Designing a minibinder for a Roadblock/LAMTOR2 domain protein

The target is a Roadblock/LAMTOR2 domain-containing protein from an Aquificaceae bacterium. Its site consists mainly of a helix, a beta strand and the loop between them. All structures and outcomes here are computed rather than measured, with effects on binding predicted by scoring modelled interfaces.

Target sequence: MKNYIVSTIDGLPIENTFNIQKENEVAALTAALSGLSKGLREDLDLGEIGTIIISGDKGCYGMRYIDNERILGMMASDVTSENELLADIDNLTFAMQNNEISINSLAKV

The starting binder has 88 residues and is the first to serve as the current lead: MITIRIWNDGYEVIIRIRLYNDGRETSEFVVVPEGDYLLVFDLETSNVFAIRNADLFRPLKIGGVVRKTYVKDPDDYVEIEVELRRRS

Structure prediction before any mutation:
């Protein structure tokens, strides 16, 4: 399974499997994309954003809201892995929506 | 080119960002969403383009496309295309 980060909608990390250098990068990216989705919702009024993927020549990063307080982020180094990344995001989001134990443990820290 | 896809069950928005230096497309840039802006940092020239989110999103209609160009010099510019479509 690929590395992931769980953060608050404000961009504060709750749980992170990335190394320390990547942790700062993915946390900042999650917070930035969350702000973008807020602007989009305000301007277009087309409902709640579910998923965001940013893709470039060197890979892709995806995020999805777990609930109205938590965001899951995952990264792939190869843009051809986007479908696999999306499947991993969906599966892990579902698991986290149905299992509160790890979130509560991280929140006490 | 950097592509940002944003979606839910009913719609998707696709943002395509291209940077040109010396009239040629380059991949040497980063995009940083920040508040009401998308910031495009050109790693070759150190130029920064500040693009207001509202300029991209407010003109969008379902099935529509918005195209904007942001110029620092005649040869150094950003093209942004934003498409909004219903998911099927």
């Amino acid at each position: 399974m690929k590395n992931y980060i769980v953060s608050t909608i404000d961009g504060l990390p709750i749980e992170n499997t990335f190394n320390i250098q990547k942790e700062n990068e993915v946390a900042a990216l999650t917070a930035a994309l969350s702000g973008l989705s807020k602007g989009l919702r305000e301007d277009l009024d087309l409902g709640e954003i579910g998923t965001i993927i940013i893709s470039g020549d060197k890979g892709c990063y995806g995020m999805r809201y777990i609930d109205n307080e938590r965001i899951l982020g995952m990264m792939a180094s190869d843009v051809t892995s986007e479908n696999e990344l999306l499947a991993d995001i969906d599966n892990l989001t579902f698991a986290m929506q149905n299992n509160e134990i790890s979130i509560n443990s991280l929140a006490k820290v | 080119m950097i592509t940002i896809r944003i979606w839910n069950d009913g719609y998707e928005v696709i943002i395509r960002i291209r940077l040109y230096n010396d009239g040629r497309e380059t991949s040497e840039f980063v995009v940083v969403p920040e508040g009401d802006y998308l910031l495009v940092f050109d790693l070759e020239t150190s130029n920064v383009f500040a693009i207001r989110n509202a300029d991209l999103f407010r003109p969008l209609k379902i099935g529509g496309v918005v195209r904007k160009t942001y110029v620092k010099d005649p040869d150094d510019y950003v093209e942004i295309e934003v498409e909004l479509r219903r998911r099927s």

Every mutation is in the binder, and each trial is made from the current lead and compared with it.

What does R5A+F57Y do? It scores far below the current lead, with no reliable bound structure. Binder Arg5, on the first strand, forms a salt bridge with target Glu82, while Phe57, on the binder's helix, rests against target Leu36, Leu40 and Asp43. Alanine removes the charge and tyrosine adds a hydroxyl near a largely nonpolar patch, but either could be responsible.

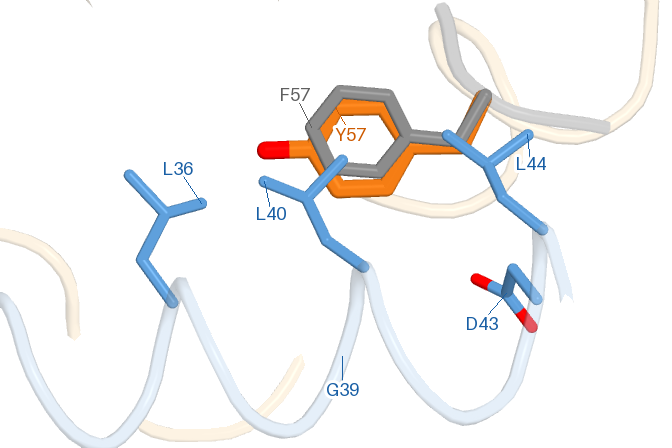
F57Y beside target Leu36, Leu40, Asp43 and Leu44, with the old side chain gray, the new one orange and target residues blue. Here and below, any dashes link polar atoms that lie close in one sampled model; the discussion ignores those that don't recur across predictions.

Does R58K help or hurt? It is expected to hurt. Arg58, on the binder's helix, packs against target Asp43 and forms a salt bridge with it, whereas lysine only grazes that residue. The charge is unchanged, so arginine's reach and broad tip probably matter here.

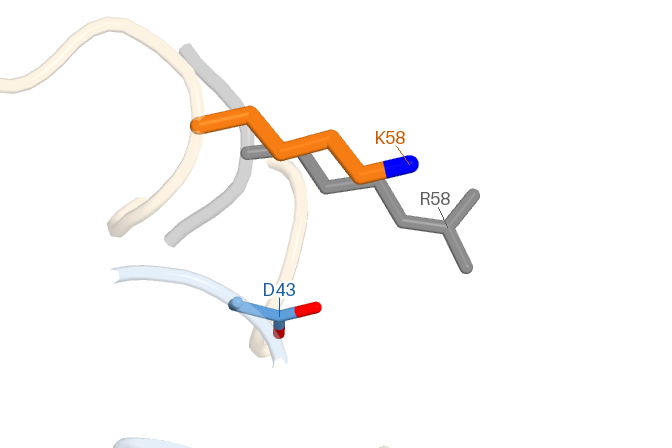
R58K beside target Asp43.

How does I2L+L60A fare? The pair scores far below the current lead and yields no trustworthy complex. Ile2, on the binder's first strand, sits against target Ile54, and Leu60, in a binder loop, meets target Leu44. One nonpolar side chain is reshaped and the other shortened, and their effects cannot be separated.

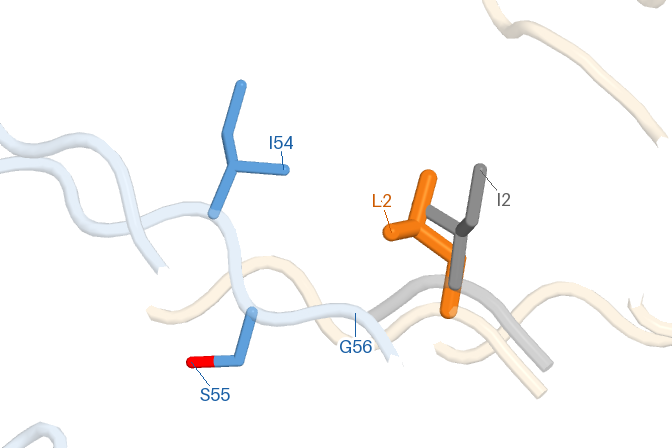
I2L near target Ile54, Ser55 and Gly56.

What happens with I4M? This mutation is expected to hurt badly, and the model cannot place the binder with confidence. Ile4, also on the binder's first strand, packs against target Ile54. Methionine is nonpolar too, but flexible and unbranched, which suggests that shape matters as well as hydrophobicity.

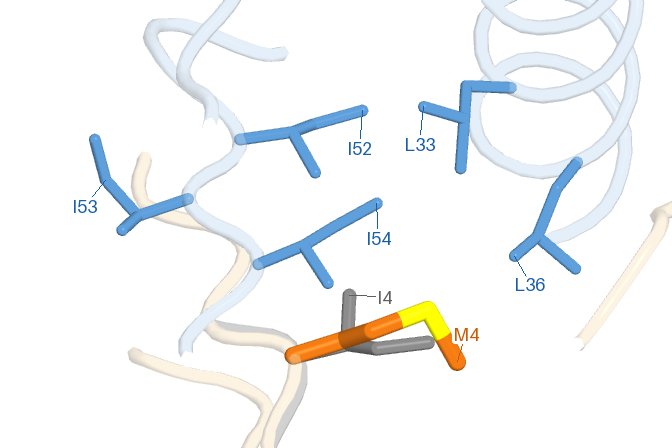
I4M among target Leu33, Leu36, Ile52 and Ile54.

Where does I4L+V13T land? It scores far below the current lead, with no dependable binding arrangement. Leucine moves the branch of the side chain that meets target Ile54. On the binder's second strand, threonine puts a hydroxyl where Val13 touches target Leu40. Either could spoil the nonpolar fit.

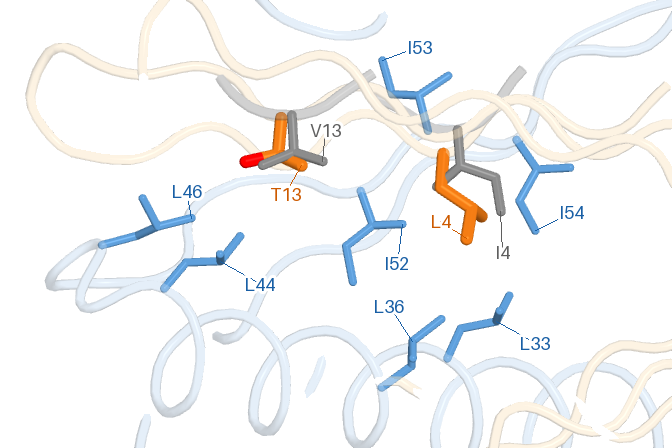
I4L+V13T near target Leu33, Leu36, Leu44, Leu46 and Ile54.

What is the effect of I4G+R58K? The pair is expected to hurt severely and leaves the binder's placement uncertain. Glycine removes the side chain facing target Ile54 and may loosen the binder's strand. R58K alone costs less, so the glycine probably adds to the damage.

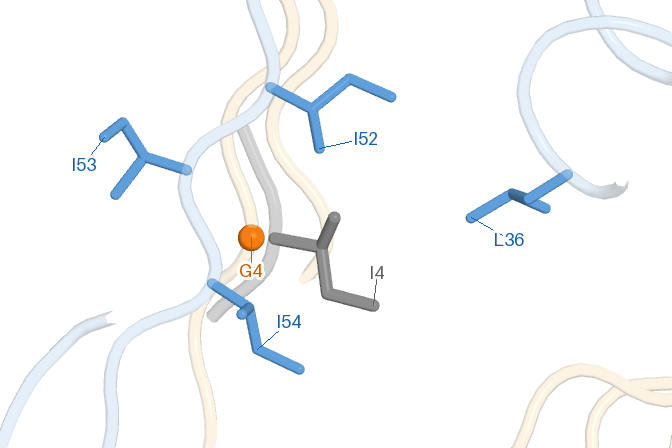
I4G laid onto the current lead's pose, near target Leu36, Ile52 and Ile54.

How does I2A compare? It scores far below the current lead, and no convincing complex emerges. Alanine keeps little of the side chain that covers target Ile54. As the only mutation, it suggests that this end of the binder's first strand needs substantial nonpolar bulk.

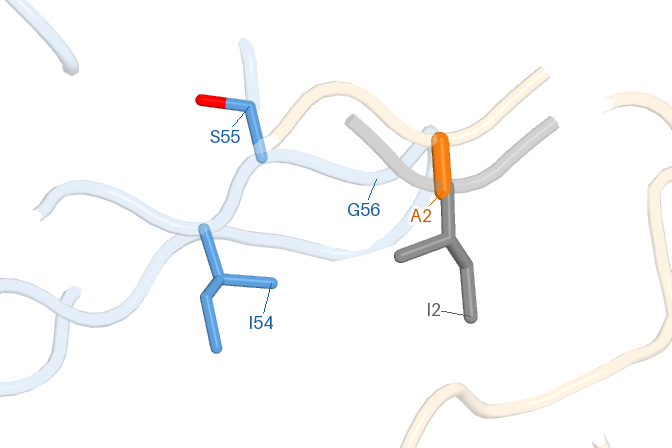
I2A near target Ile54, Ser55 and Gly56.

What comes of S27A+L38A? A large drop is predicted, without a reliable bound structure. Ser27, in a binder loop, hydrogen bonds to target Asp57, and Leu38, on the binder's fourth strand, lies against target Leu36. The alanines remove both a hydroxyl and nonpolar bulk, so neither can be singled out.

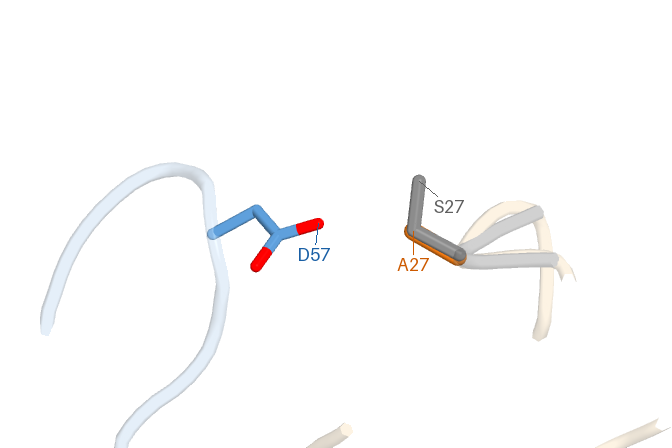
S27A laid onto the current lead's pose, beside target Asp57.

Is R5A+R58N expected to help or hurt? It is expected to hurt greatly, with no trustworthy placement of the binder. Neither replacement can keep the arginines' salt bridges to target Glu82 and Asp43. R5A has now appeared in two poor pairs but never alone, so its own cost is unknown.

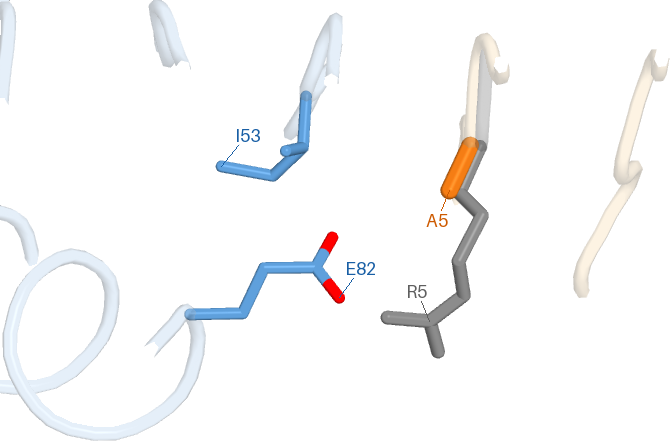
R5A near target Ile53 and Glu82.

What does G10K+F57W do? It scores above the current lead and is carried forward. Binder Trp57 retains the contacts with target Leu36, Leu40 and Asp43 and also reaches Leu44. Lys10, in a binder loop, makes no consistent target contact, as is true of the glycine it replaces. Elsewhere, binder Ser27 settles against target Asp57 and binder Arg58 lets go of Asp43, so that salt bridge is not indispensable. Neither mutation can claim the gain by itself.

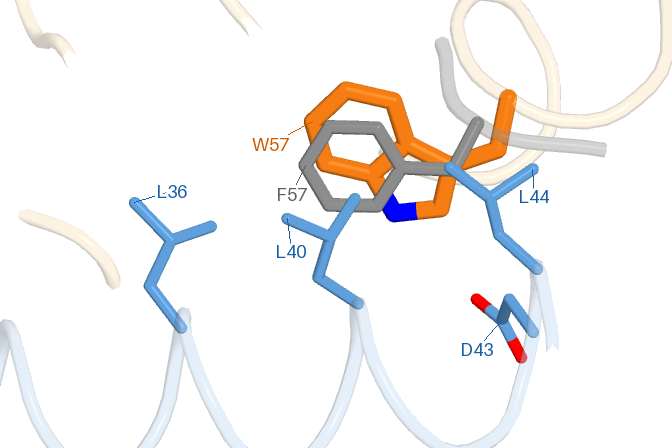
F57W among target Leu36, Leu40, Asp43 and Leu44.

How does W7M+N8Q fare? It scores about level with the current lead, which stays. On the binder's first strand, Met7 matches tryptophan's backbone hydrogen bonds to target Gly50 and Thr51 and its packing on Thr51, Ile53 and Leu86. Binder Gln8 keeps asparagine's hydrogen bond to the target Leu46 backbone and leans on that residue, but loses the bond to Glu48. Position 7 apparently need not be aromatic.

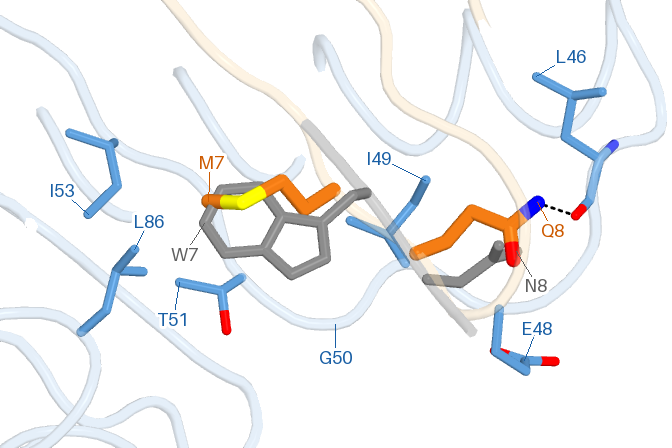
W7M+N8Q near target Leu46, Glu48, Thr51, Ile53 and Leu86.

What happens with R5D+Y11K? Little change is expected, and the pair is not kept. Binder Asp5 loses the salt bridge to target Glu82 but preserves the backbone bond to Ile53. On the binder's second strand, Lys11 touches target Leu46 as tyrosine does and adds a hydrogen bond to the Asp45 backbone, while nearby nonpolar contacts shift. Either the salt bridge matters little or the lysine offsets its loss.

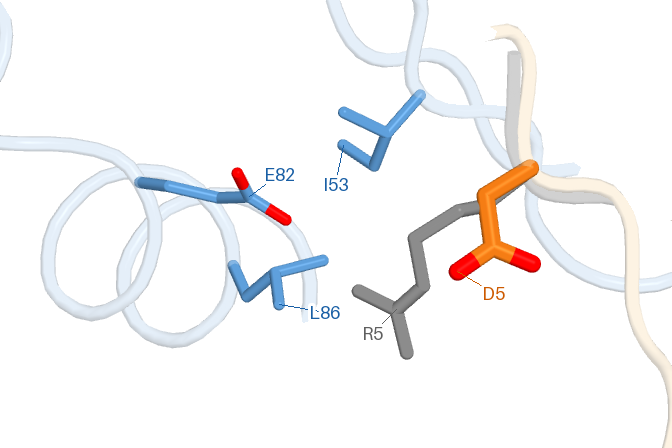
R5D near target Ile53, Glu82 and Leu86.

Where does N8A+Y11R land? Scoring above the current lead, it takes over that role. Binder Ala8 trades asparagine's hydrogen bonds to the backbone of target Leu46 and Glu48 for packing on Leu46 and Ile49, and Arg11 maintains the contact with Leu46. Binder Asp9 now rests against target Glu48 and bonds to its backbone, although binder Ile6 and Leu84 lose touch with target Leu36 and Leu46, respectively. The smaller residue may let the two loops sit closer, but neither mutation is tested alone.

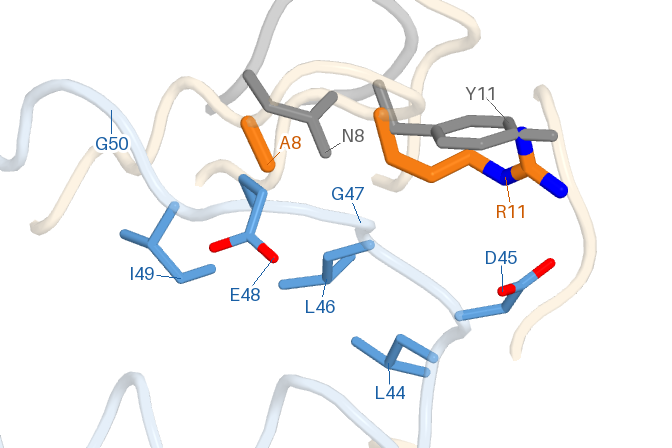
N8A+Y11R along target Asp45, Leu46, Glu48 and Ile49.

What is the effect of R5Y+K10L? The score is essentially unchanged, so the current lead stays. Binder Tyr5 keeps its backbone bond to target Ile53, packs on Ile53 and Glu82, and swaps the Glu82 salt bridge for a hydrogen bond. Binder Lys10 by now has a salt bridge to target Asp45. Leucine gives that up, but retains the backbone bond and packing with Leu46 and also touches Gly47. The added packing may balance the lost charge pairs.

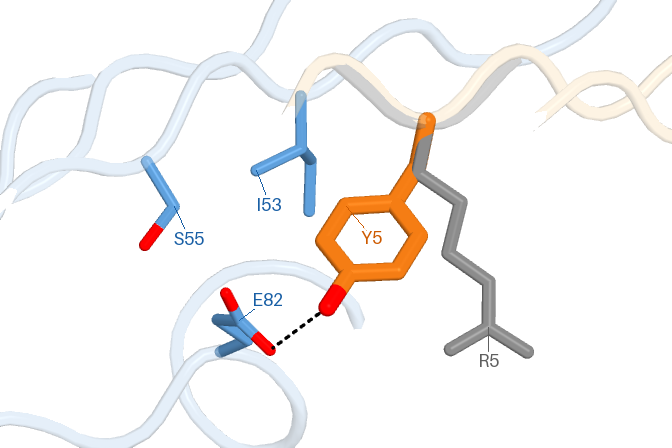
R5Y near target Ile53, Ser55 and Glu82.

Does W57F help or hurt? Restoring phenylalanine is expected to help, and this design becomes the current lead. The smaller ring stays on target Leu40 and Leu44 but leaves Leu36 and Asp43. Binder Leu84 gains contact with target Leu44, and binder Arg5 loses its salt bridge to Glu82. Phenylalanine may fit more comfortably here, though the contacts do not clearly explain why. The result also cautions against crediting tryptophan for the earlier gain.

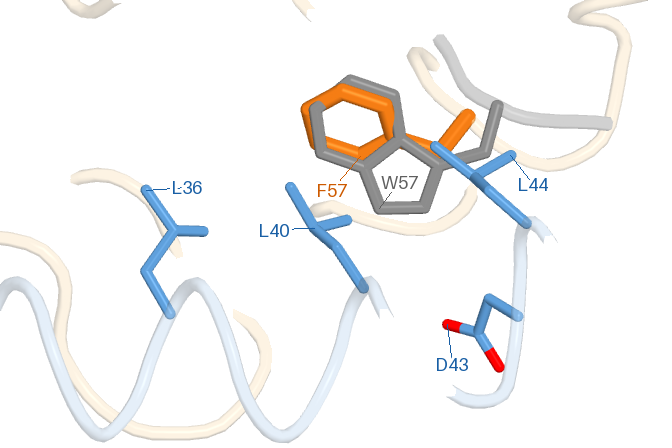
W57F among target Leu36, Leu40, Asp43 and Leu44.

How does I15H compare? It scores far below the current lead and gives no reliable complex. Ile15, on the binder's second strand, only brushes target Leu36, so lost contact explains little. A polar ring may instead disturb the binder's own packing or sit poorly near the nonpolar interface.

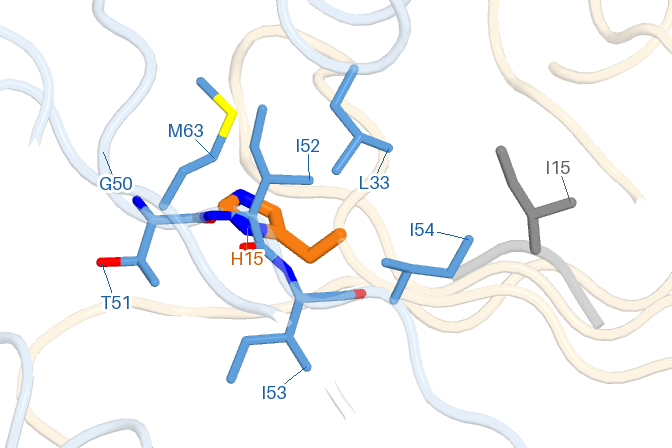
I15H laid onto the current lead's pose, near target Leu33, Ile52, Ile54 and Met63.

What comes of T3M+I6T? The pair is expected to hurt badly, leaving the bound arrangement uncertain. On the binder's first strand, Thr3 makes a backbone hydrogen bond with target Ser55, and Ile6 nestles against target Ser37, Ile49 and Ile52. Methionine may favor the strand less, and threonine is smaller and more polar than isoleucine, so either could contribute.

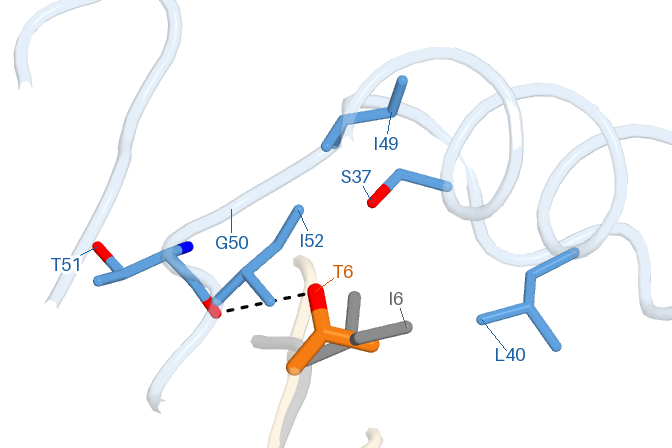
I6T among target Ser37, Leu40, Ile49 and Ile52.

The best design overall is the one reached with W57F. It differs from the start by N8A+G10K+Y11R and scores far above it, with a confidently predicted interface.

Final sequence: MITIRIWADKREVIIRIRLYNDGRETSEFVVVPEGDYLLVFDLETSNVFAIRNADLFRPLKIGGVVRKTYVKDPDDYVEIEVELRRRS

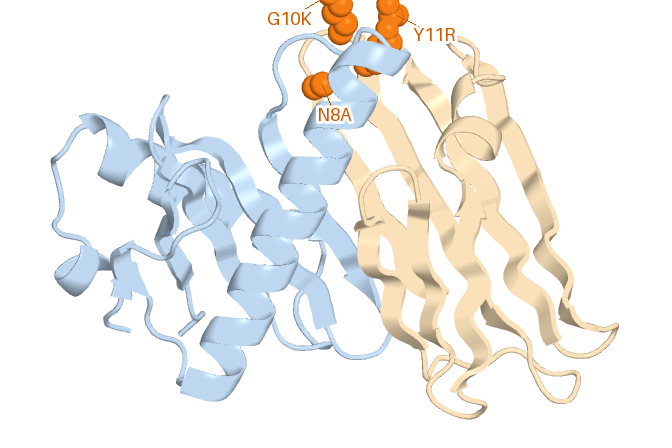
The final complex, with the target pale blue, the binder pale orange and side chains that differ from the start as orange spheres.

The predictions favor a binder whose first strand pairs with the target's strand, through backbone bonds from positions 3, 5 and 7 to target Ser55, Ile53, Thr51 and Gly50. They favor isoleucine at binder positions 2, 4 and 6, covering target Ile54, Leu33, Leu36, Ile49 and Ile52. Binder positions 5 and 7 appear more forgiving, judging by paired mutations.

Along the target's loop, the best model has a small Ala8, backbone bonds from Asp9 and Lys10, and positively charged Lys10 and Arg11 meeting target Asp45. Against the target's helix, it uses nonpolar side chains: Pro33 and Leu38 on Leu36, Phe57 on Leu40, and Phe57, Leu60 and Leu84 on Leu44.

The computed results argue against shrinking binder Ile2, reshaping Ile4, putting histidine at position 15 or choosing tryptophan over phenylalanine at 57 in this design. R58K is unfavorable in the starting binder, but the best model does without salt bridges to target Asp43 and Glu82, which suggests that strand pairing and a close nonpolar fit come first.